# Mutations in an antibody Fv directed at the late gene activator Pag

The target is the phage-associated late gene activator Pag: MNCPKCSHAAHTRSSVQLSENTKERYNQCQNINCGCTFKSLETVTDIIMCPGKVNPAPPHPSRVTTKTAQGQLWL

Starting Fv, with the heavy (H:) and light (L:) chains each numbered sequentially: VH: QVQLKESGPGLVAPSQSLSITCTVSGLSSTIYYANWVRQPPGKGLEWLGMIHFLGYIRYNSTLKSRLSISKDNSKSQIFLKMNSLQTIDDARYYCVRDDYSINAIAYWGQGTLVTVSA VL: QAVVTQESALTTSPGETVTLTCRSSTGAVTDENGVNWVQEKPDHLFTGLIGALGSRVPGVPARFSGSLIGDKAALTITGAQTEDEAIYFCALWLDNEWVFGGGTKLTVL

Modelled complex:
């Protein structure tokens, strides 16, 4: 994601999953001379190709069981 | 100046529904989160749910089946409906508008007291 | 169900620095948890102090600061004042919900 003020790269510091398809991101410009913070929305607009039926991953901890304060797992 | 005003029924009979209206002034009505929070007498805070200005909603998962949150941006109002009240739902109910830029649960109303009595 | 834990009570004196902590049962507290701090004064007067990433709500005195210390969130009051006597709640964004701590009663003597 590029900073809307200076066009330098920005990284997501935190996010809120608003729905299955939409995430709100809180972003920080990586240019220390800019320091811009801004919010963005990311939406899945279309599923173009998907494998057939997919079994749930039973050994995979759900996102609930892996929410041990490691914010990067939310992204 | 930011002002939030909750308007609710005061008394609710057991098994009946609660409806509370929050009227917001002094804040933009177009970009926000709004939250509902309650405080039972002598206890801490319990988050009930929130609504994003685009209409996305999240609920407290233990109460989700009894809750409905909605909004009317043209009137600067946020609504809470809660079904099947029991005495454990006695609380002061608050609407809370955020400071959207910093994700702060920032601006609280005075709350409206709700008592469930037979 | 996630539990957010705070000290039940703390006592400080005017001019002292005091730190309140906020712990999550699910693990270390991070930026993804949107740490919030809220002050309750009599009678049921709630105000937000600190939003996500340690940002102060406009109008909140600079003596209030939010941070992450080890695995916990912290609210530090640098130079406590008598009007800071209040109950302080933290809130963490956990599994798509806000979860409040039990609150810390701060006494300033």
């Amino acid at each position: 994601m590029n900073c809307p003020k200076c066009s330098h790269a920005a990284h997501t510091r935190s996010s809120v999953q608003l729905s299955e398809n939409t995430k709100e991101r809180y972003n920080q410009c990586q240019n220390i001379n800019c320091g811009c913070t801004f919010k963005s929305l990311e939406t899945v607009t279309d599923i173009i190709m998907c494998p057939g039926k997919v079994n749930p991953a039973p050994p995979h901890p759900s996102r609930v069981t892996t929410k041990t304060a490691q914010g990067q797992l939310w992204l | 100046q930011v002002q939030l005003k909750e308007s609710g029924p005061g008394l609710v009979a057991p098994s009946q529904s609660l409806s509370i209206t929050c009227t917001v002034s002094g804040l933009s009505s177009t970009i926000y989160y709004a939250n509902w929070v309650r405080q039972p007498p002598g206890k801490g805070l319990e988050w009930l749910g929130m609504i994003h200005f685009l209409g996305y909603i999240r609920y407290n998962s233990t109460l989700k089946s009894r809750l409905s949150i909605s909004k009317d941006n043209s009137k600067s109002q946020i609504f809470l409906k809660m079904n099947s009240l029991q005495t454990i739902d006695d609380a002061r109910y608050y609407c809370v508008r955020d400071d959207y830029s910093i994700n702060a649960i920032a601006y609280w109303g005075q709350g409206t007291l709700v008592t469930v009595s037979a | 169900q996630a539990v957010v834990t705070q000290e039940s009570a703390l006592t400080t004196s005017p001019g002292e620095t005091v730190t309140l902590t906020c712990r999550s049962s699910t693990g270390a507290v991070t930026d993804e948890n949107g740490v919030n701090w809220v002050q309750e004064k009599p009678d049921h007067l709630f105000t937000g102090l600190i939003g996500a990433l340690g940002s102060r709500v406009p109008g909140v005195p600079a003596r209030f600061s939010g941070s992450l210390i080890g695995d916990k969130a912290a609210l530090t009051i640098t130079g406590a004042q008598t009007e800071d006597e209040a109950i302080y709640f933290c809130a963490l964004w956990l599994d798509n919900e806000w979860v409040f701590g039990g609150g810390t009663k701060l006494t300033v003597l």

All structures and effects described here are computed, and none comes from a binding measurement.

1. Once H:R58W, L:D31S and L:N33K are introduced, the Fv becomes a weaker predicted binder. In the starting design, H:Arg58 in CDR-H2 hydrogen-bonds to the backbone of target Gln17, and L:Asp31 in CDR-L1 forms a salt bridge with target Arg13. L:Asn33 makes no lasting contact. The mutant cannot be placed reliably, but serine lacks the charge to pair with Arg13, which may contribute.

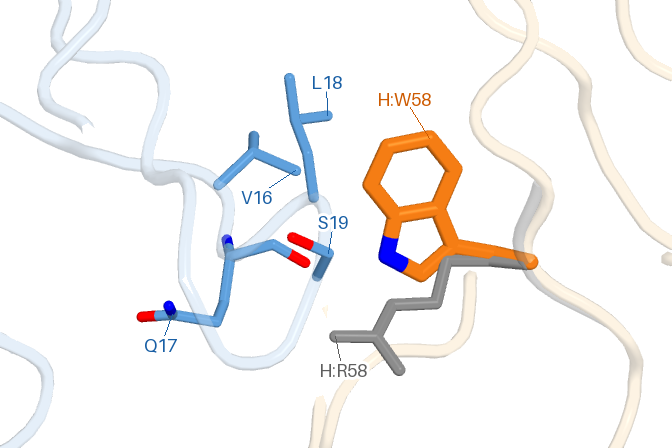
H:R58W overlaid on the earlier pose near target Val16, Gln17, Leu18 and Ser19, with the old side chain gray, the new one orange and the target blue. Dashes in these pictures mark polar contacts in a single prediction; a bond that most other predictions lack is treated as absent in the text.

2. L:G27S with L:D31Q: a worse predicted binder, with no dependable pose. L:Gly27 has no stable target contact. Glutamine at L:31 is polar but neutral, so loss of the Arg13 salt bridge is again a plausible cause, although replacing glycine could also disturb the loop.

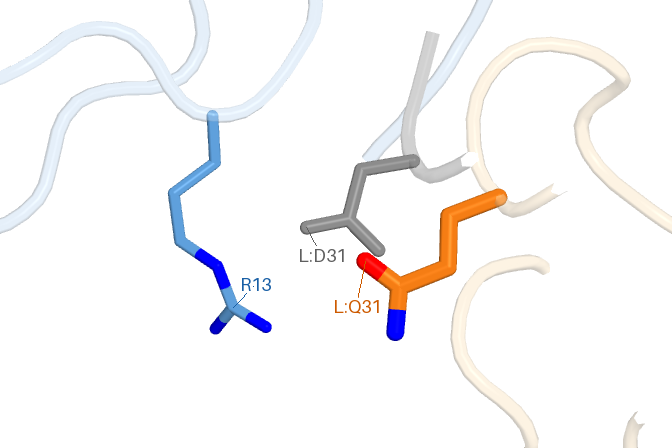
L:D31Q beside target Arg13.

3. The notable point about H:R58A with H:Y100E is that they weaken the modelled interaction, leaving the pose uncertain. H:Tyr100 in CDR-H3 lies against target Glu24 and Lys39, hydrogen-bonding to Glu24 and, through its backbone, to Lys39. Glutamate removes the ring and would bring a negative charge near Glu24. Alanine at H:58 cannot replace the arginine's bond to Gln17.

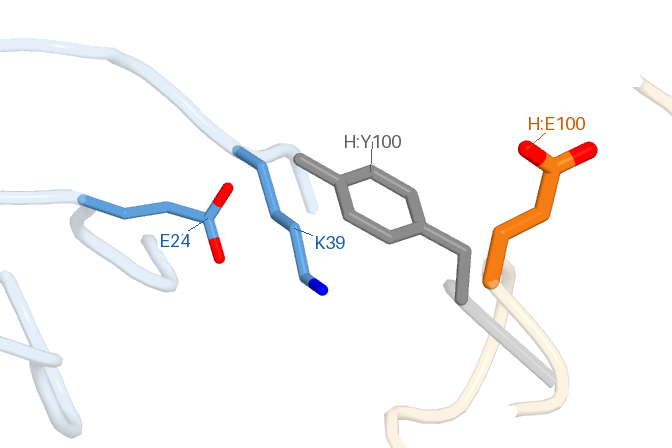
H:Y100E overlaid on the earlier pose, with target Glu24 and Lys39.

4. With H:Y56F, H:N103E and L:D95E introduced, the Fv is predicted to bind more weakly, and its placement is unresolved. H:Tyr56 in CDR-H2 covers target Leu18, Ser19 and Thr22 and hydrogen-bonds to Thr22, which phenylalanine cannot do. H:Asn103 hydrogen-bonds to Lys39, and the longer glutamate may fit poorly despite its complementary charge. L:Asp95 has no regular target partner.

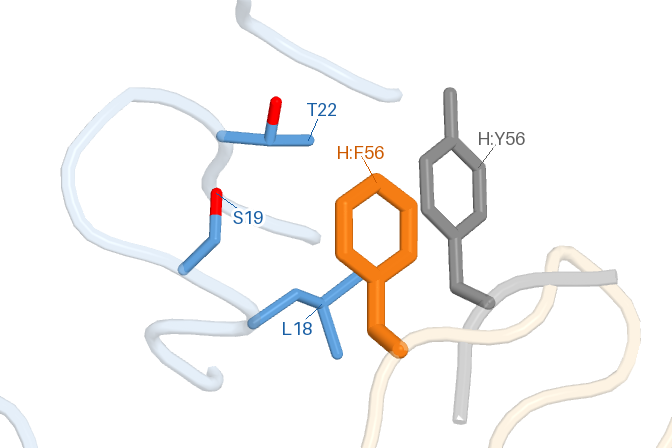
H:Y56F with target Leu18, Ser19 and Thr22.

5. H:Y100F with L:T26S and L:D95I: a worse binder in the model, without a reliable pose. Neither light-chain position consistently touches Pag. Phenylalanine keeps the H:100 ring but lacks the hydroxyl, suggesting that the bond to Glu24 matters, though this mutation is not tested alone.

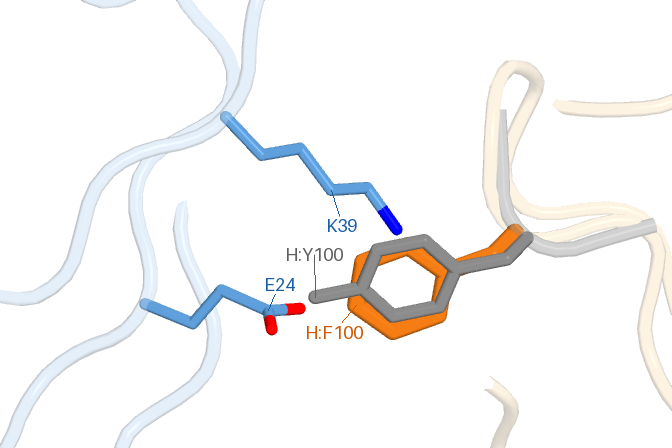
H:Y100F superimposed on the earlier pose beside target Glu24 and Lys39.

6. Together, H:S101T, L:T30A and L:N96G weaken the predicted interaction, and no clear pose emerges. Beforehand, H:Ser101 only grazes target Tyr26, L:Asn96 only grazes Gln17, and L:Thr30 makes no sustained contact. These marginal contacts do not explain the result.

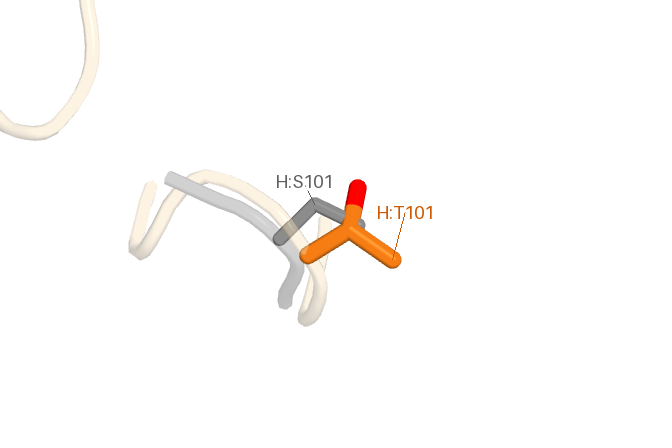
Close-up of H:S101T, with no target residue near enough to be drawn.

7. Once H:Y100M and L:L53D are introduced, the Fv becomes a weaker predicted binder of uncertain orientation. Methionine offers Glu24 no hydrogen-bond donor. L:Leu53 in CDR-L2 rests against target Arg13 and Tyr26. Aspartate could in principle attract the arginine, but it gives up the nonpolar surface that probably suits this spot.

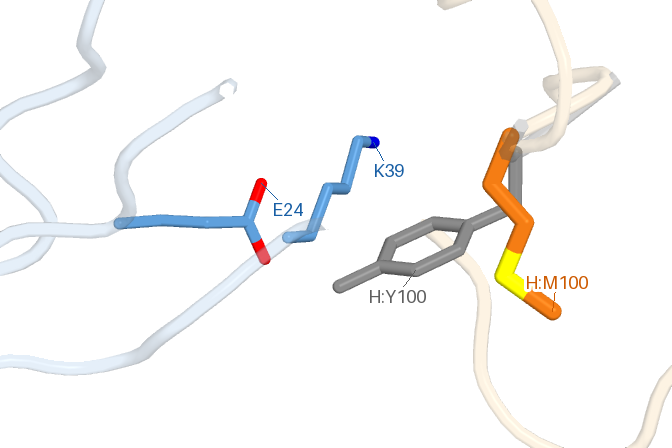
H:Y100M overlaid on the earlier pose near target Glu24 and Lys39.

8. H:Y56F with H:I102F and L:T26V: a worse predicted binder, with no trustworthy pose. The H:56 hydroxyl that bonds to Thr22 is removed again. H:Ile102 and L:Thr26 do not steadily engage Pag, but their replacement could reshape the loops, so the cause remains open.

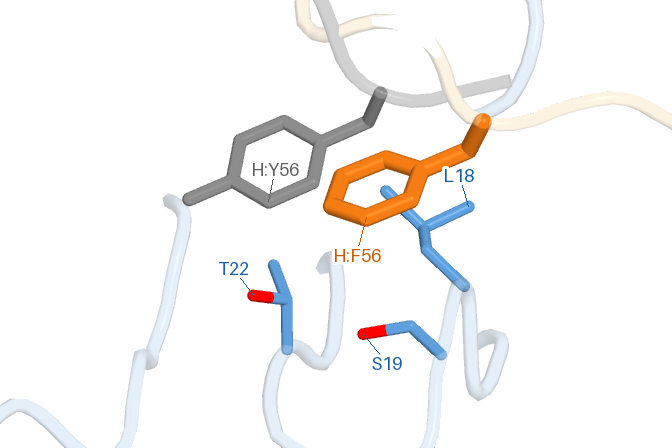
H:Y56F beside target Leu18, Ser19 and Thr22.

9. The main effect of H:H52L, L:V29W and L:D95W is to weaken the computed interaction, with the pose left undetermined. H:His52 in CDR-H2 contacts Leu18 and hydrogen-bonds to Glu24, and leucine could serve only the nonpolar role. The tryptophans add bulk at positions without stable target contacts and may strain their loops.

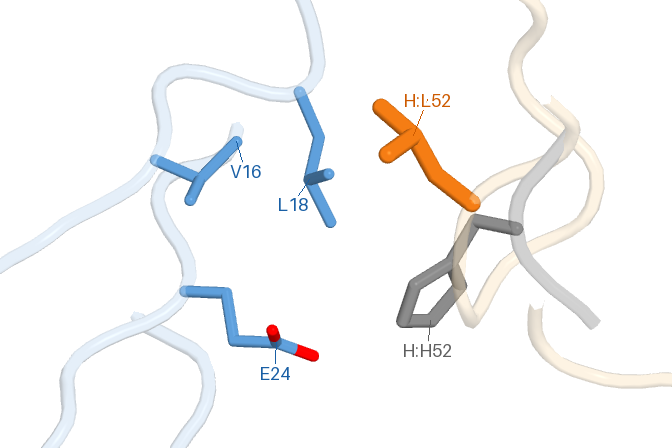
H:H52L superimposed on the earlier pose, with target Val16, Leu18 and Glu24.

10. Once H:Y56F, H:R58V and H:S101D are introduced, the Fv becomes a much tighter predicted binder. H:Phe56 still covers Leu18, Ser19 and Thr22 without the hydrogen bond, so that bond is dispensable here. H:Val58 gives up the bond to Gln17 and lightly brushes Val16, Gln17 and Leu18, a largely nonpolar patch that may suit a compact hydrophobic residue. H:Asp101 gains a hydrogen bond to Tyr26 through its backbone.

The light chain also adjusts. L:Glu32 exchanges its contacts with target Ser14 and Ser15 for a main-chain hydrogen bond with Arg13, L:Ala52 meets Tyr26, and L:Trp93 bonds to the Ser15 backbone. No single mutation can be credited, and all three pass into the working design.

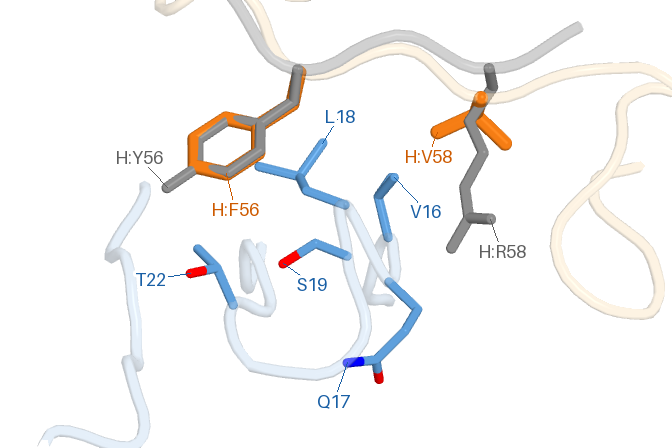
H:Y56F and H:R58V with target Val16, Gln17, Leu18, Ser19 and Thr22.

11. H:F56Q with H:Y100L: a far worse predicted binder than the working design, and one that cannot be positioned with confidence. Glutamine removes the ring over Leu18, Ser19 and Thr22, while leucine cannot hydrogen-bond to Glu24 as H:Tyr100 does. Either loss could be responsible.

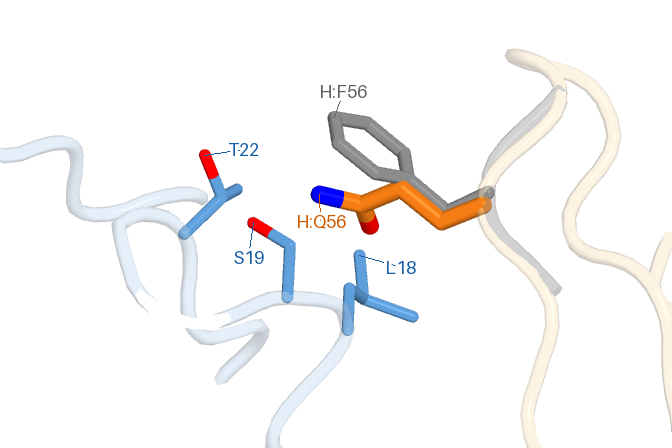
H:F56Q overlaid on the earlier pose near target Leu18, Ser19 and Thr22.

12. The point to note about H:I57T with L:L53F is that they strengthen the predicted interaction. H:57 only skims Leu18, before and after. L:Phe53 keeps the leucine's contacts with Arg13 and Tyr26, and an aromatic ring may sit better against arginine and tyrosine. The gain comes despite loss of the L:Glu32 main-chain bond and the L:Ala52 contact. Both mutations join the working design.

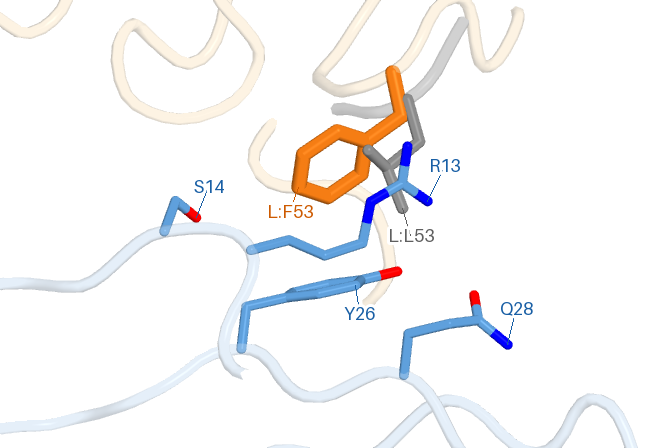
L:L53F with target Arg13, Ser14, Tyr26 and Gln28.

13. With H:Y33M and H:Y100A introduced, the Fv becomes a much weaker modelled binder and has no settled pose. H:Tyr33 in CDR-H1 lies against Val16, Leu18 and Glu24 and, like H:Tyr100, hydrogen-bonds to Glu24. Neither replacement has a ring or a hydroxyl, which probably leaves this acidic residue poorly partnered.

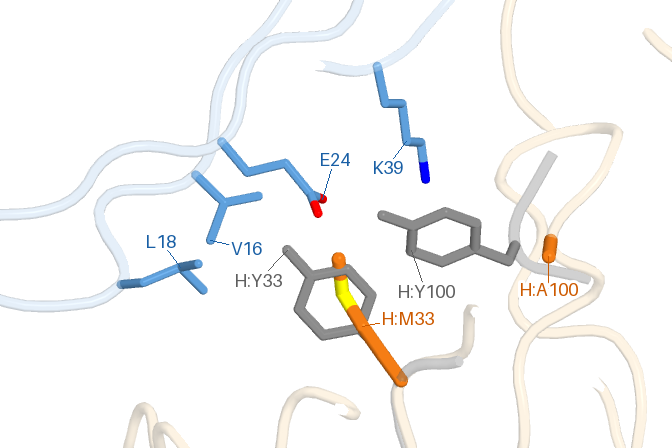
H:Y33M and H:Y100A superimposed on the earlier pose, with target Val16, Leu18, Glu24 and Lys39.

14. H:I31K with H:F56Y and L:G34E: a better predicted binder. L:Glu34 in CDR-L1 touches and hydrogen-bonds to Ser14, whereas the glycine had no steady contact. The restored H:Tyr56 covers the same residues as phenylalanine without regaining the Thr22 bond, and H:31 remains unengaged. The new Ser14 contact is the likeliest explanation, though it is not isolated. All three are carried into the working design.

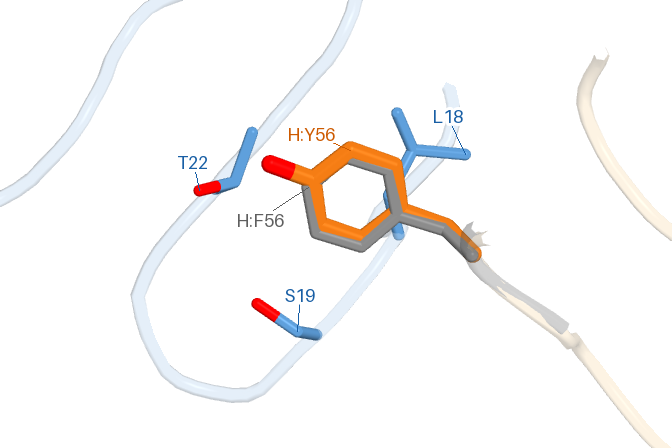
H:F56Y beside target Leu18, Ser19 and Thr22.

15. In combination, L:D31H, L:F53I and L:N96T weaken the predicted interaction. L:His31 touches Arg13 but forms no salt bridge, and L:Ile53 keeps Arg13 but loses Tyr26. L:Asn96 in CDR-L3, which by now touches Gln17 and bonds to its backbone, gives way to a threonine with no lasting contact. The pose shifts, separating H:Tyr33 from Val16 and H:Val58 from Leu18. A new salt bridge from L:Glu34 to Arg13 apparently does not compensate.

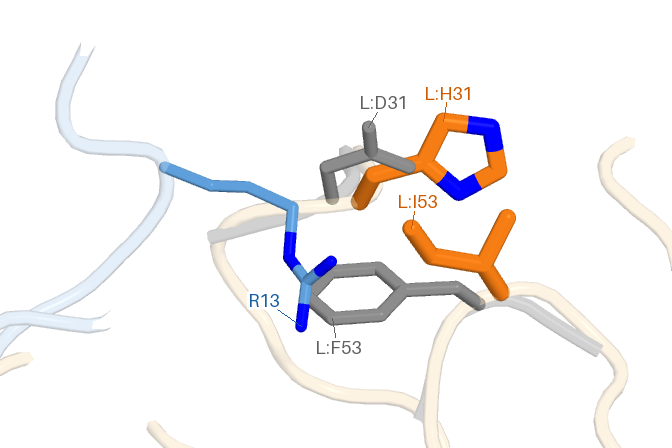
L:F53I and L:D31H near target Arg13, with the old binder overlaid on the new pose.

16. Once H:Y33F and H:Y56S are introduced, the Fv becomes a far weaker predicted binder with no reliable placement. Phenylalanine at H:33 lacks the hydroxyl that bonds to Glu24, and serine at H:56 is probably too small to cover Leu18, Ser19 and Thr22. Their contributions cannot be separated.

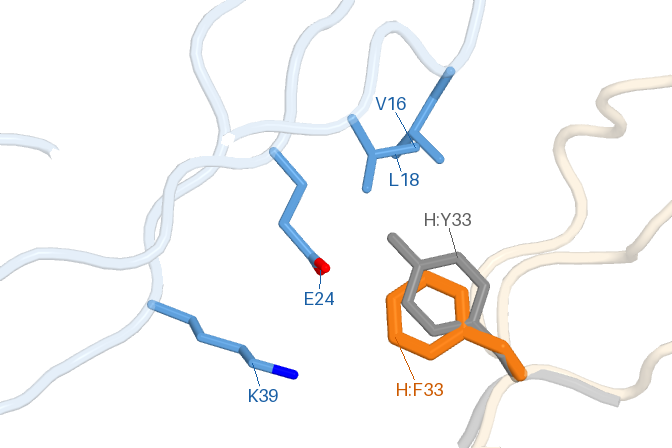
H:Y33F overlaid on the earlier pose, with target Val16, Leu18, Glu24 and Lys39.

The best design is mutant 14, which differs from the start by H:I31K, H:I57T, H:R58V, H:S101D, L:G34E and L:L53F. It is predicted to bind far better than the starting Fv, and its modelled interface is moderately confident.

Final sequence: VH: QVQLKESGPGLVAPSQSLSITCTVSGLSSTKYYANWVRQPPGKGLEWLGMIHFLGYTVYNSTLKSRLSISKDNSKSQIFLKMNSLQTIDDARYYCVRDDYDINAIAYWGQGTLVTVSA VL: QAVVTQESALTTSPGETVTLTCRSSTGAVTDENEVNWVQEKPDHLFTGLIGAFGSRVPGVPARFSGSLIGDKAALTITGAQTEDEAIYFCALWLDNEWVFGGGTKLTVL

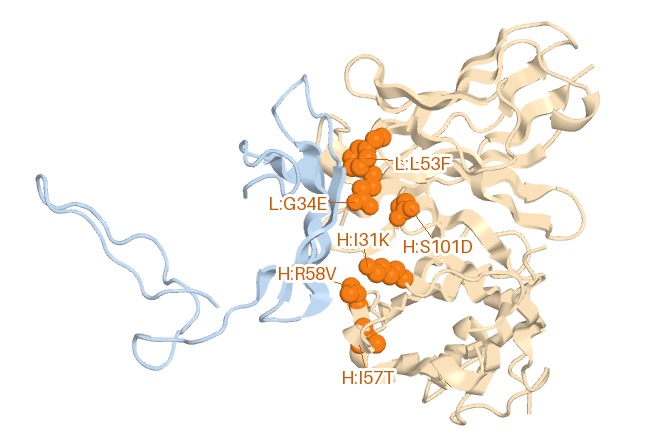
The final complex, with Pag pale blue, the Fv pale orange and side chains that differ from the start as orange spheres.

The predictions favor a binder that covers the exposed strands of Pag and surrounds Glu24 with hydrogen-bonding rings: H:Tyr33, H:His52 and H:Tyr100. The Val16 and Leu18 patch takes nonpolar contacts from H:Tyr33, H:Met50, H:Val58 and L:Trp93, along with either tyrosine or phenylalanine at H:56. Around Arg13, the models favor an acidic residue at L:31 and an aromatic one at L:53 that also reaches Tyr26. Further hydrogen bonds link L:Glu34 to Ser14, L:Asn96 to the Gln17 backbone, H:Asn103 to Lys39 and the H:Asp101 backbone to Tyr26.

The changes to avoid, according to the predictions, are removing hydrogen-bond donors around Glu24, neutralizing L:Asp31, and replacing the H:56 ring or the hydrophobic L:53 side chain with a polar residue. Every mutant combines several mutations, so these preferences for individual positions remain inferences.